A helical minibinder for a halobacterial iron-dependent repressor

A lone phenylalanine is the only aromatic residue at the site considered here, a largely helical surface of leucines, valines and polar side chains on an iron-dependent repressor from Halobacteria. Nobody measured binding: every structure and effect described came from prediction.

The target sequence, possibly just one domain, was: MIGAPQYLLTLYIAEREDDEETPISPGYVADALDRSPPAATERLQNLDAKGLVRYEPYEGATLTDEGRDAAGELYDTYRILSRFCRDVLGVDDHEEEAMQLVGNVSPTVAERLAATLLRGGDNRGEATEANGAAESAESASQPSPDSPAS

The starting 94-residue binder was: SKAREALEEIERFFEKYDSEDTSYIPIEIVRRKLKKIEESEDEDDEDGKIKIIREVIKEMKEYLKSRPDLSKEKRRKYIKFIIILIIAILVILS

Structure prediction before any mutation:
Amino acid sequence: MIGAPQYLLTLYIAEREDDEETPISPGYVADALDRSPPAATERLQNLDAKGLVRYEPYEGATLTDEGRDAAGELYDTYRILSRFCRDVLGVDDHEEEAMQLVGNVSPTVAERLAATLLRGGDNRGEATEANGAAESAESASQPSPDSPAS
Amino acid sequence: SKAREALEEIERFFEKYDSEDTSYIPIEIVRRKLKKIEESEDEDDEDGKIKIIREVIKEMKEYLKSRPDLSKEKRRKYIKFIIILIIAILVILS
């Protein structure tokens, strides 16, 4: 599913790994996510309204500091998922699969996968630098009854 | 039991997708592996636990390879299921 996490992550990767100059054009984002340019523009405008992106007509999108922090956490999870798909599952399009999964797999799950199955991984060194220690907005949510069924 | 907890997590996965065809998920392989883990639960051997996880991964990879007919969307859902299954197994073995 392509949503806000994928858009944020695409912008982050474009800046960091692909050396794209900001603002990042909606066409670049649309191509990267296999979406129409109008769909990408609408999503970037929504992210602008949320303060995660600054969208400039005729120029494109730039991550705000808040957006970059959120994207950085997604990037850590994405790196783990990409390596899991590549090294453990043997999936050829592992980066595309990781992009699709990143919004649906929590950082805690990704870290457990890395610790158990990705031994000697380079993620440990890189992940520690990019940590955001972000808190869930739903911190007051109570789990189900805490007693398991006998 | 830990196996019951793992089954509940798998059922939660299926509830999320109950409006979709899930016949592509090899539930019998899953059930068999969870039972095997339950039978070996009295072992405190870290190598044995990792071996079981790697056997599960191997069978799940072979199933994926045997189904080149799956759409990309179904492949992604299956990969997510594998991740959930691995986490459930880790809970059982912890």
């Amino acid at each position: 599913m392509i949503g806000a996490p994928q858009y944020l992550l695409t912008l982050y990767i474009a800046e960091r790994e692909d050396d794209e100059e900001t603002p990042i054009s909606p066409g670049y984002v649309a191509d990267a996510l296999d979406r129409s340019p109008p769909a990408a523009t609408e999503r970037l405008q929504n992210l602008d309204a949320k303060g995660l992106v600054r969208y400039e007509p005729y120029e494109g999108a730039t991550l705000t500091d808040e957006g970059r922090d959120a994207a950085g956490e997604l990037y850590d999870t994405y790196r783990i998922l990409s390596r899991f798909c590549r090294d453990v599952l043997g999936v050829d399009d592992h980066e595309e699969e990781a992009m699709q999964l990143v919004g649906n797999v929590s950082p805690t799950v990704a870290e457990r996968l890395a610790a158990t199955l990705l031994r000697g991984g380079d993620n440990r060194g890189e992940a520690t630098e990019a940590n955001g220690a972000a808190e869930s907005a739903e911190s007051a949510s109570q789990p189900s009854p805490d007693s398991p069924a006998s | 039991s830990k196996a019951r907890e793992a089954l509940e997590e798998i059922e939660r996965f299926f509830e999320k997708y109950d409006s979709e065809d899930t016949s592509y998920i090899p539930i019998e392989i899953v059930r068999r592996k969870l039972k095997k883990i339950e039978e070996s639960e009295d072992e405190d051997d870290e190598d044995g636990k990792i071996k079981i996880i790697r056997e599960v991964i191997k069978e799940m990879k072979e199933y994926l390879k045997s189904r080149p007919d799956l759409s990309k969307e179904k492949r992604r859902k299956y990969i997510k299921f594998i991740i959930i299954l691995i986490i459930a197994i880790l809970v059982i073995l912890s």

This binder had no reliable placement on the target. Each candidate carried mutations in the parent sequence, meaning the best binder up to that point, and was compared with it.

Looking at K16E+R75N, the predicted binding verdict was neutral. Neither Glu16 in the binder's first helix nor Asn75 in its fourth found a lasting partner on the target, and the parent sequence stayed.

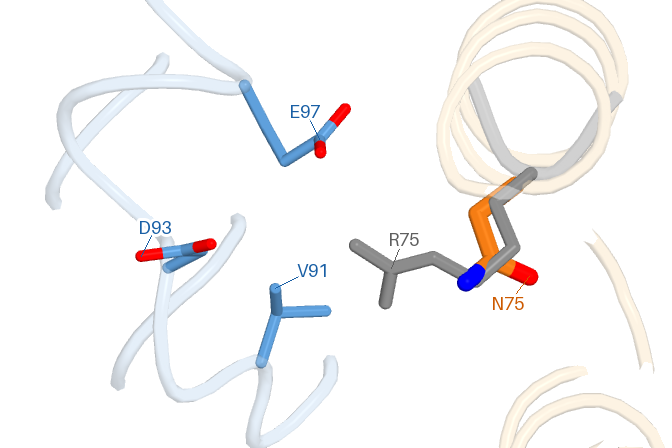
R75N near target Val91, Asp93 and Glu97, with the old side chain gray, the new one orange and target residues blue. Dashes in these pictures mark polar contacts in a single prediction; the discussion ignores those that don't recur across predictions.

In the presence of R54Y, modelled binding appeared unaffected. With either arginine or tyrosine at this third-helix position the binder could not be placed with confidence, so the comparison said little about the chemistry. The mutation was dropped.

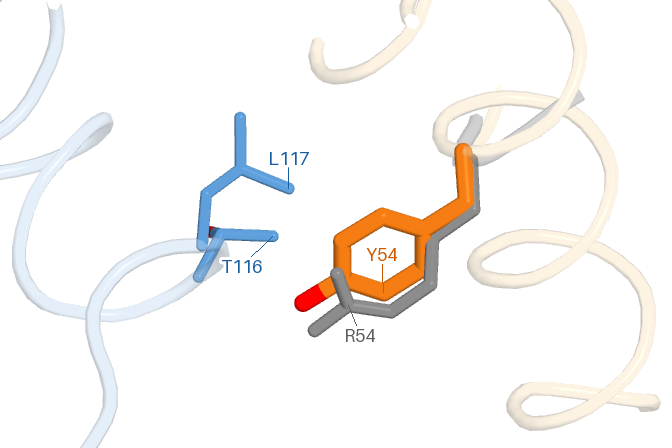
R54Y with target Thr116 and Leu117.

The binder bearing R76S was predicted to stick better than the parent sequence. It now had a defined pose, in which Ser76 on the fourth helix hydrogen-bonded to target Glu97. An arginine might seem the natural partner for a glutamate, but the short serine probably let the helix approach closely while still offering the carboxylate a hydrogen bond. This became the parent sequence.

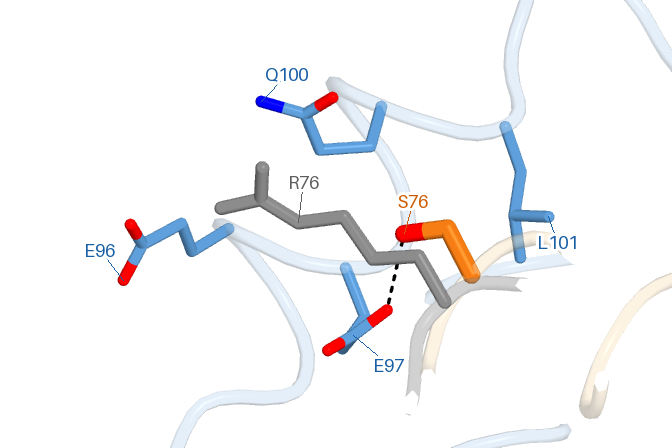
R76S with target Glu96, Glu97, Gln100 and Leu101.

For I79F+I83L+L90H, the computed verdict was strongly unfavorable. On the fourth helix, Ile79 had rested against target Leu89 and Glu97, Ile83 against target Phe84 and Leu113, and Leu90 had grazed target Arg112 and Thr116. The candidate had no dependable pose and was discarded. Reshaping this much of the hydrophobic face probably spoiled the fit, though no one mutation could be blamed.

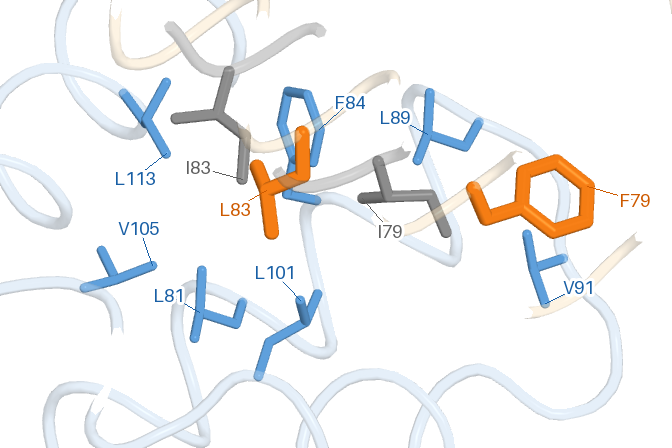
I83L and I79F among target residues including Phe84, Leu89, Leu101 and Leu113.

With L85H, predicted binding appeared diminished. Leu85, also in the fourth helix, had no persistent target contact, yet the histidine left the pose uncertain. The contacts offered no explanation; perhaps the leucine supported the binder's own fold. It was retained.

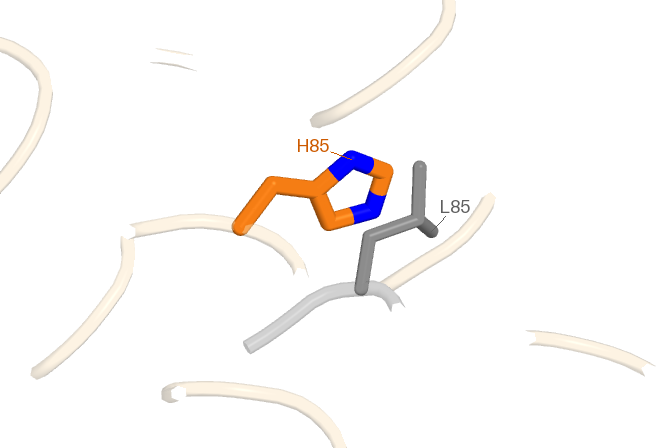
L85H, with no target residue near enough to draw.

The binder bearing K65Q+L90I was expected to hold the target better than the parent sequence. Gln65 in the third helix brushed target Leu89, where the lysine had made no regular contact. Ile90 settled against target Thr116, which the leucine had only grazed, while binder Ile53 stopped packing against target Leu117. The branched isoleucine may have suited the threonine's methyl group, but the two mutations were not separated. Both were carried forward.

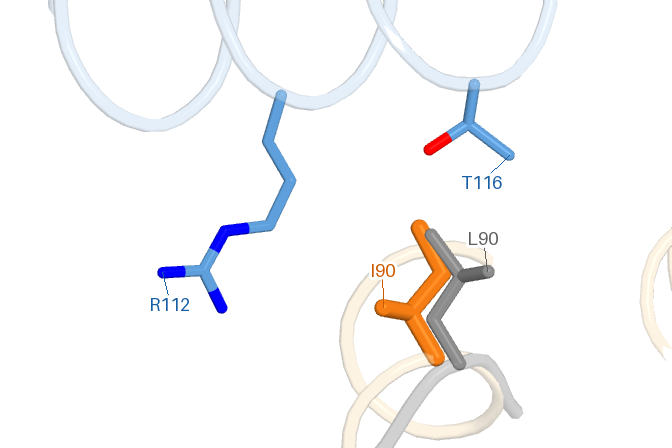
L90I with target Arg112 and Thr116.

Looking at I53T+K80L+V91K, the modelled verdict was favorable. Positions 53 and 91 gave up faint contacts, the first with target Thr116 and Leu117, the second with target Arg112. Leu80 in the fourth helix lay against target Asn104, as the lysine had. Plausibly it helped to remove a charge from the interface and put polar residues at the margins, although this candidate could not apportion the credit. It became the parent sequence.

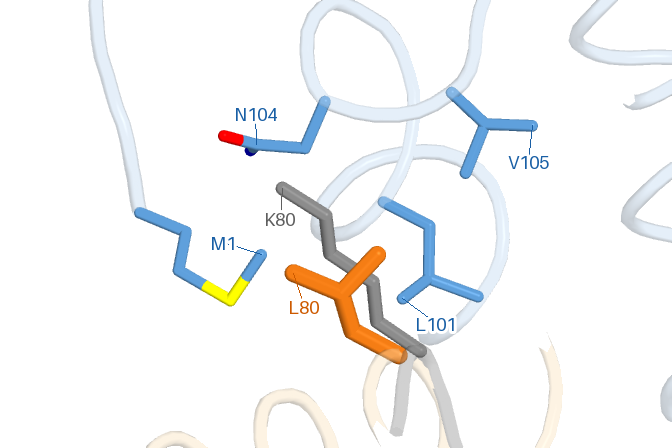
K80L with target Met1, Leu101, Asn104 and Val105, the old binder laid onto the new pose.

In the presence of I83L alone, predicted binding appeared greatly diminished. Ile83 had reached both Phe84 and Leu113 of the target; the leucine kept only Leu113, and binder Arg54 lost its hydrogen bond to the backbone of target Leu117. The two side chains are equally large and similarly hydrophobic, so the position seemed to read shape, namely where the chain branches. The isoleucine stayed.

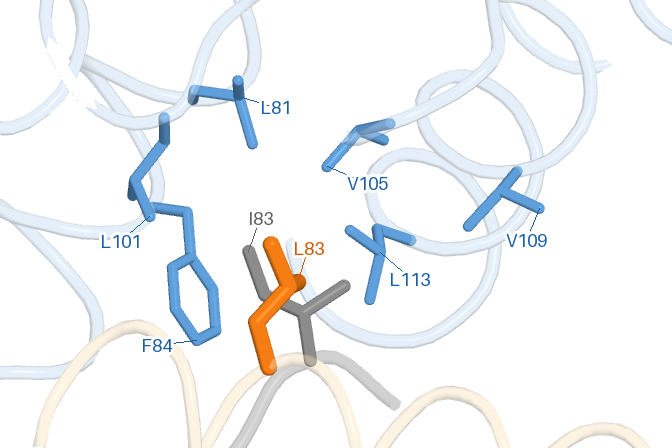
I83L among target residues including Phe84, Val109 and Leu113.

The binder bearing I83L+A88T was predicted to stick far worse than the parent sequence and was set aside. Position 88, in the fourth helix, had no stable target contact as alanine or threonine. This time Leu83 touched both Phe84 and Leu113 of the target, so losing the phenylalanine could not be the whole account of the leucine's cost.

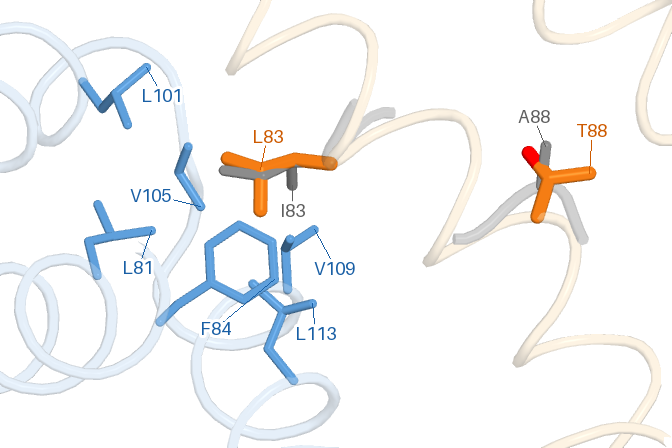
I83L and A88T, with target residues including Phe84 and Leu113.

For R54K+K61R+I83L, the computed verdict was heavily unfavorable, and nothing was kept. Arg54 had packed against target Leu117 and hydrogen-bonded to its backbone, whereas the shorter lysine did neither. Arg61 in the third helix preserved the lysine's contact with target Leu89. Leu83 kept the isoleucine's partners and added target Leu101, but since I83L had been so costly alone, the contribution of the other mutations was unclear.

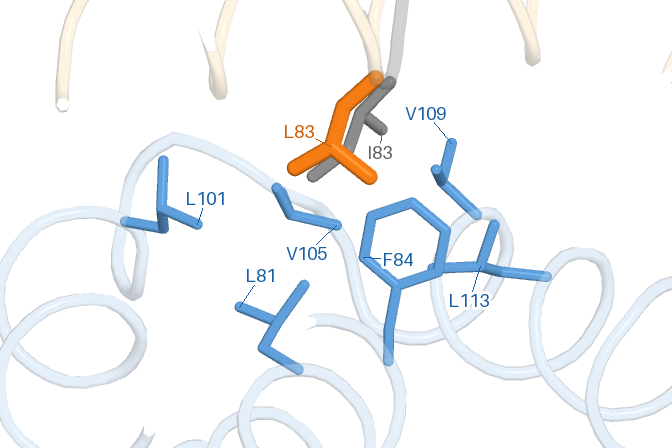
I83L among target residues including Phe84, Leu101 and Leu113.

With L80K, modelled binding appeared sharply diminished. Where the leucine had packed against target Asn104, the restored lysine only skimmed it and target Leu101, and the hydrogen bond from binder Arg54 disappeared. Lysine had served in earlier parent sequences, but in this background an uncharged side chain seemed to fit much better, perhaps because an amino group is costly to shield from water. Leu80 stayed.

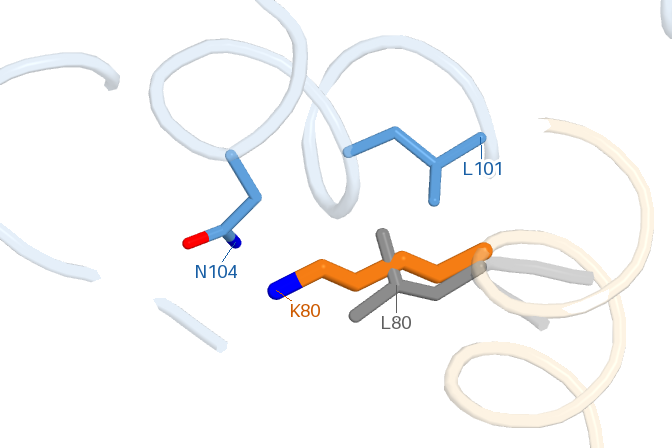
L80K with target Leu101 and Asn104, the old binder laid onto the new pose.

The binder bearing T22G was expected to hold the target much less well than the parent sequence. This loop position had no sustained target contact either way, and binder Ile87 even gained one with target Leu113. The contacts did not explain the drop, though glycine may have loosened the loop. The threonine was kept.

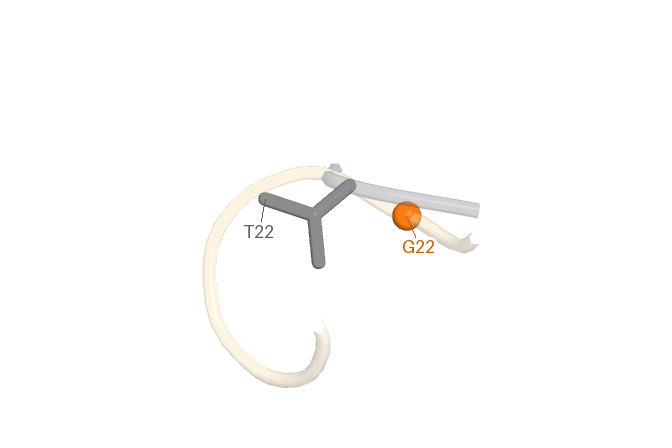
T22G, with no target residue within drawing range.

Looking at L93F, the predicted verdict was neutral. Neither side chain, at the end of the binder's fourth helix, engaged the target consistently, so the larger ring apparently had nothing to add. The parent sequence was unchanged.

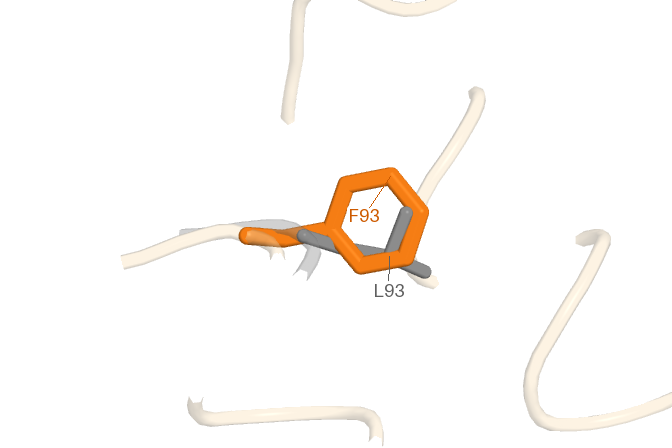
L93F, with no target residue close enough to show.

In the presence of E39D+T53L+I83L, computed binding appeared severely diminished. Position 39 in the second helix remained out of contact, and Leu53 gained only a light touch on target Thr116 and Leu117. Leu83 kept the isoleucine's partners, but binder Arg54 lost its hydrogen bond and binder Ile86 its contact with target Leu113. This fitted the idea that Leu83 unsettled the surrounding packing, without isolating it. The candidate was dropped.

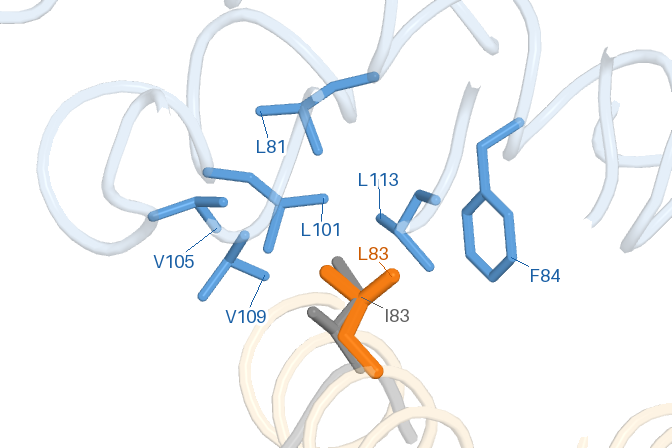
I83L with target neighbors including Phe84, Val105 and Leu113.

The binder bearing R54K+K77P+L93A was predicted to stick far worse than the parent sequence and was not kept. Lys54 again failed to replace the arginine's contacts with target Leu117. Pro77 lost the lysine's slight contact with target Met1, and position 93 still had no partner. A new salt bridge from binder Lys72 to target Asp93 did not compensate. Either the missing arginine or a proline distorting the fourth helix could have been responsible.

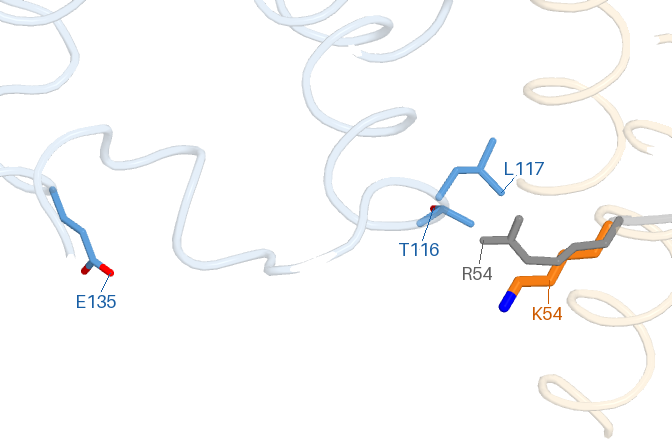
R54K with target Thr116, Leu117 and Glu135.

For I57A+K58A+I89L, the modelled verdict was neutral. In the third helix, Ala57 kept the isoleucine's contact with target Leu117 but lost target Val88; binder positions 58 and 89 stayed out of contact. Binder Arg54 lost its hydrogen bond and binder Ile82 its contact with target Leu89, while binder Thr53, Leu64 and Ile87 picked up target Thr116, Leu89 and Leu113, respectively. The interface seemed able to redistribute its packing, and that hydrogen bond was evidently dispensable here. The parent sequence stood.

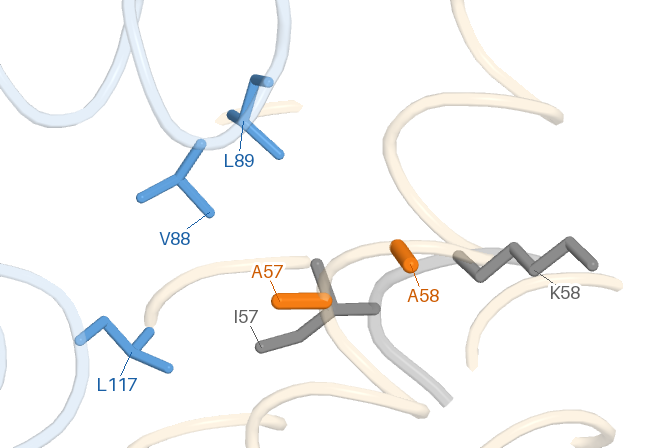
I57A and K58A with target Val88, Leu89 and Leu117.

With I25L+L80K, predicted binding appeared greatly diminished, and no trustworthy pose remained. Ile25, in a binder loop, had made no lasting target contact, whereas Leu80 had lain against target Asn104. The result agreed with L80K alone and left the effect of I25L unresolved. Neither was adopted.

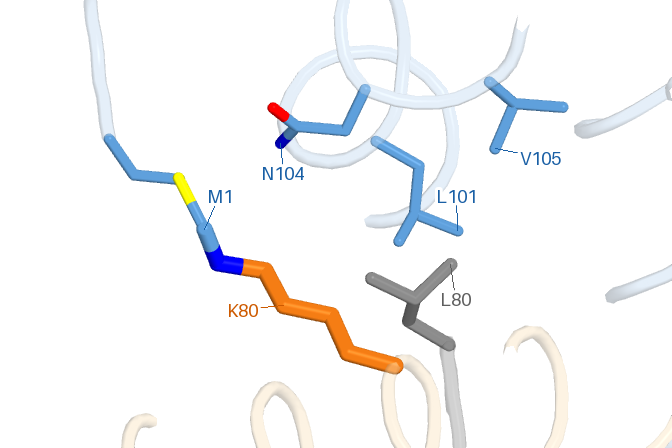
L80K with target Met1, Leu101, Asn104 and Val105.

The binder bearing I82V was expected to stick about as well as the parent sequence. Ile82 in the fourth helix had touched target Leu89, and the shorter valine no longer did so reliably. That contact apparently contributed little, and the mutation was not carried forward.

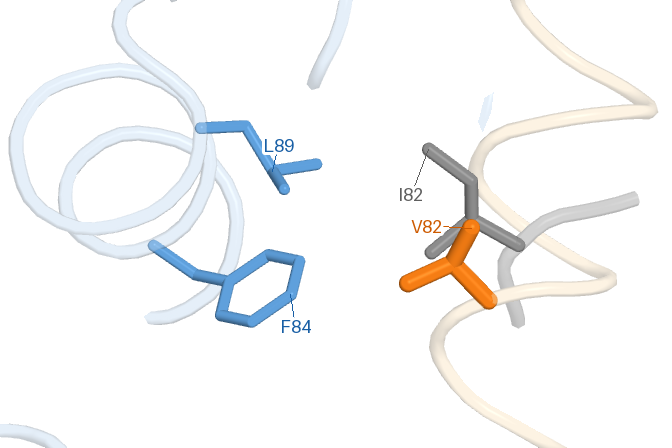
I82V with target Phe84 and Leu89.

The best design overall combined I53T+K65Q+R76S+K80L+L90I+V91K. It had a confidently modelled interface and was predicted to bind far better than the starting design.

Its sequence was: SKAREALEEIERFFEKYDSEDTSYIPIEIVRRKLKKIEESEDEDDEDGKIKITREVIKEMKEYLQSRPDLSKEKRSKYILFIIILIIAIIKILS

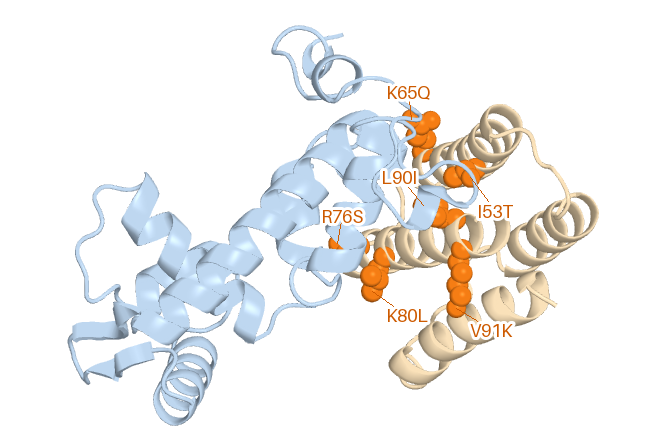
The final complex, with the target pale blue, the binder pale orange and side chains that differ from the start as orange spheres.

The predictions favored a row of aliphatic side chains along the binder's fourth helix. Ile83 and Ile86 met target Phe84 and Leu113, Ile79 covered target Leu89, Glu97 and Leu101, Ile87 met target Val109 and Arg112, and Ile90 met target Thr116. The clearest preferences, each supported by a single mutation, were isoleucine over leucine at 83, leucine over lysine at 80 beside target Asn104, and a small serine over arginine at 76 opposite target Glu97.

Around these, binder Lys72 formed a salt bridge with target Glu96, and binder Arg75 with target Asp93 and Glu97, though their value was not isolated. From the third helix, Arg54, Ile57 and Lys61 covered target Leu117, Val88 and Leu89, with room for smaller side chains at binder positions 57 and 82. Beyond Leu83 and Lys80, the predictions argued for avoiding glycine at 22 and histidine at 85, despite their lack of evident target contacts, and for caution with lysine at 54 or proline within the fourth helix.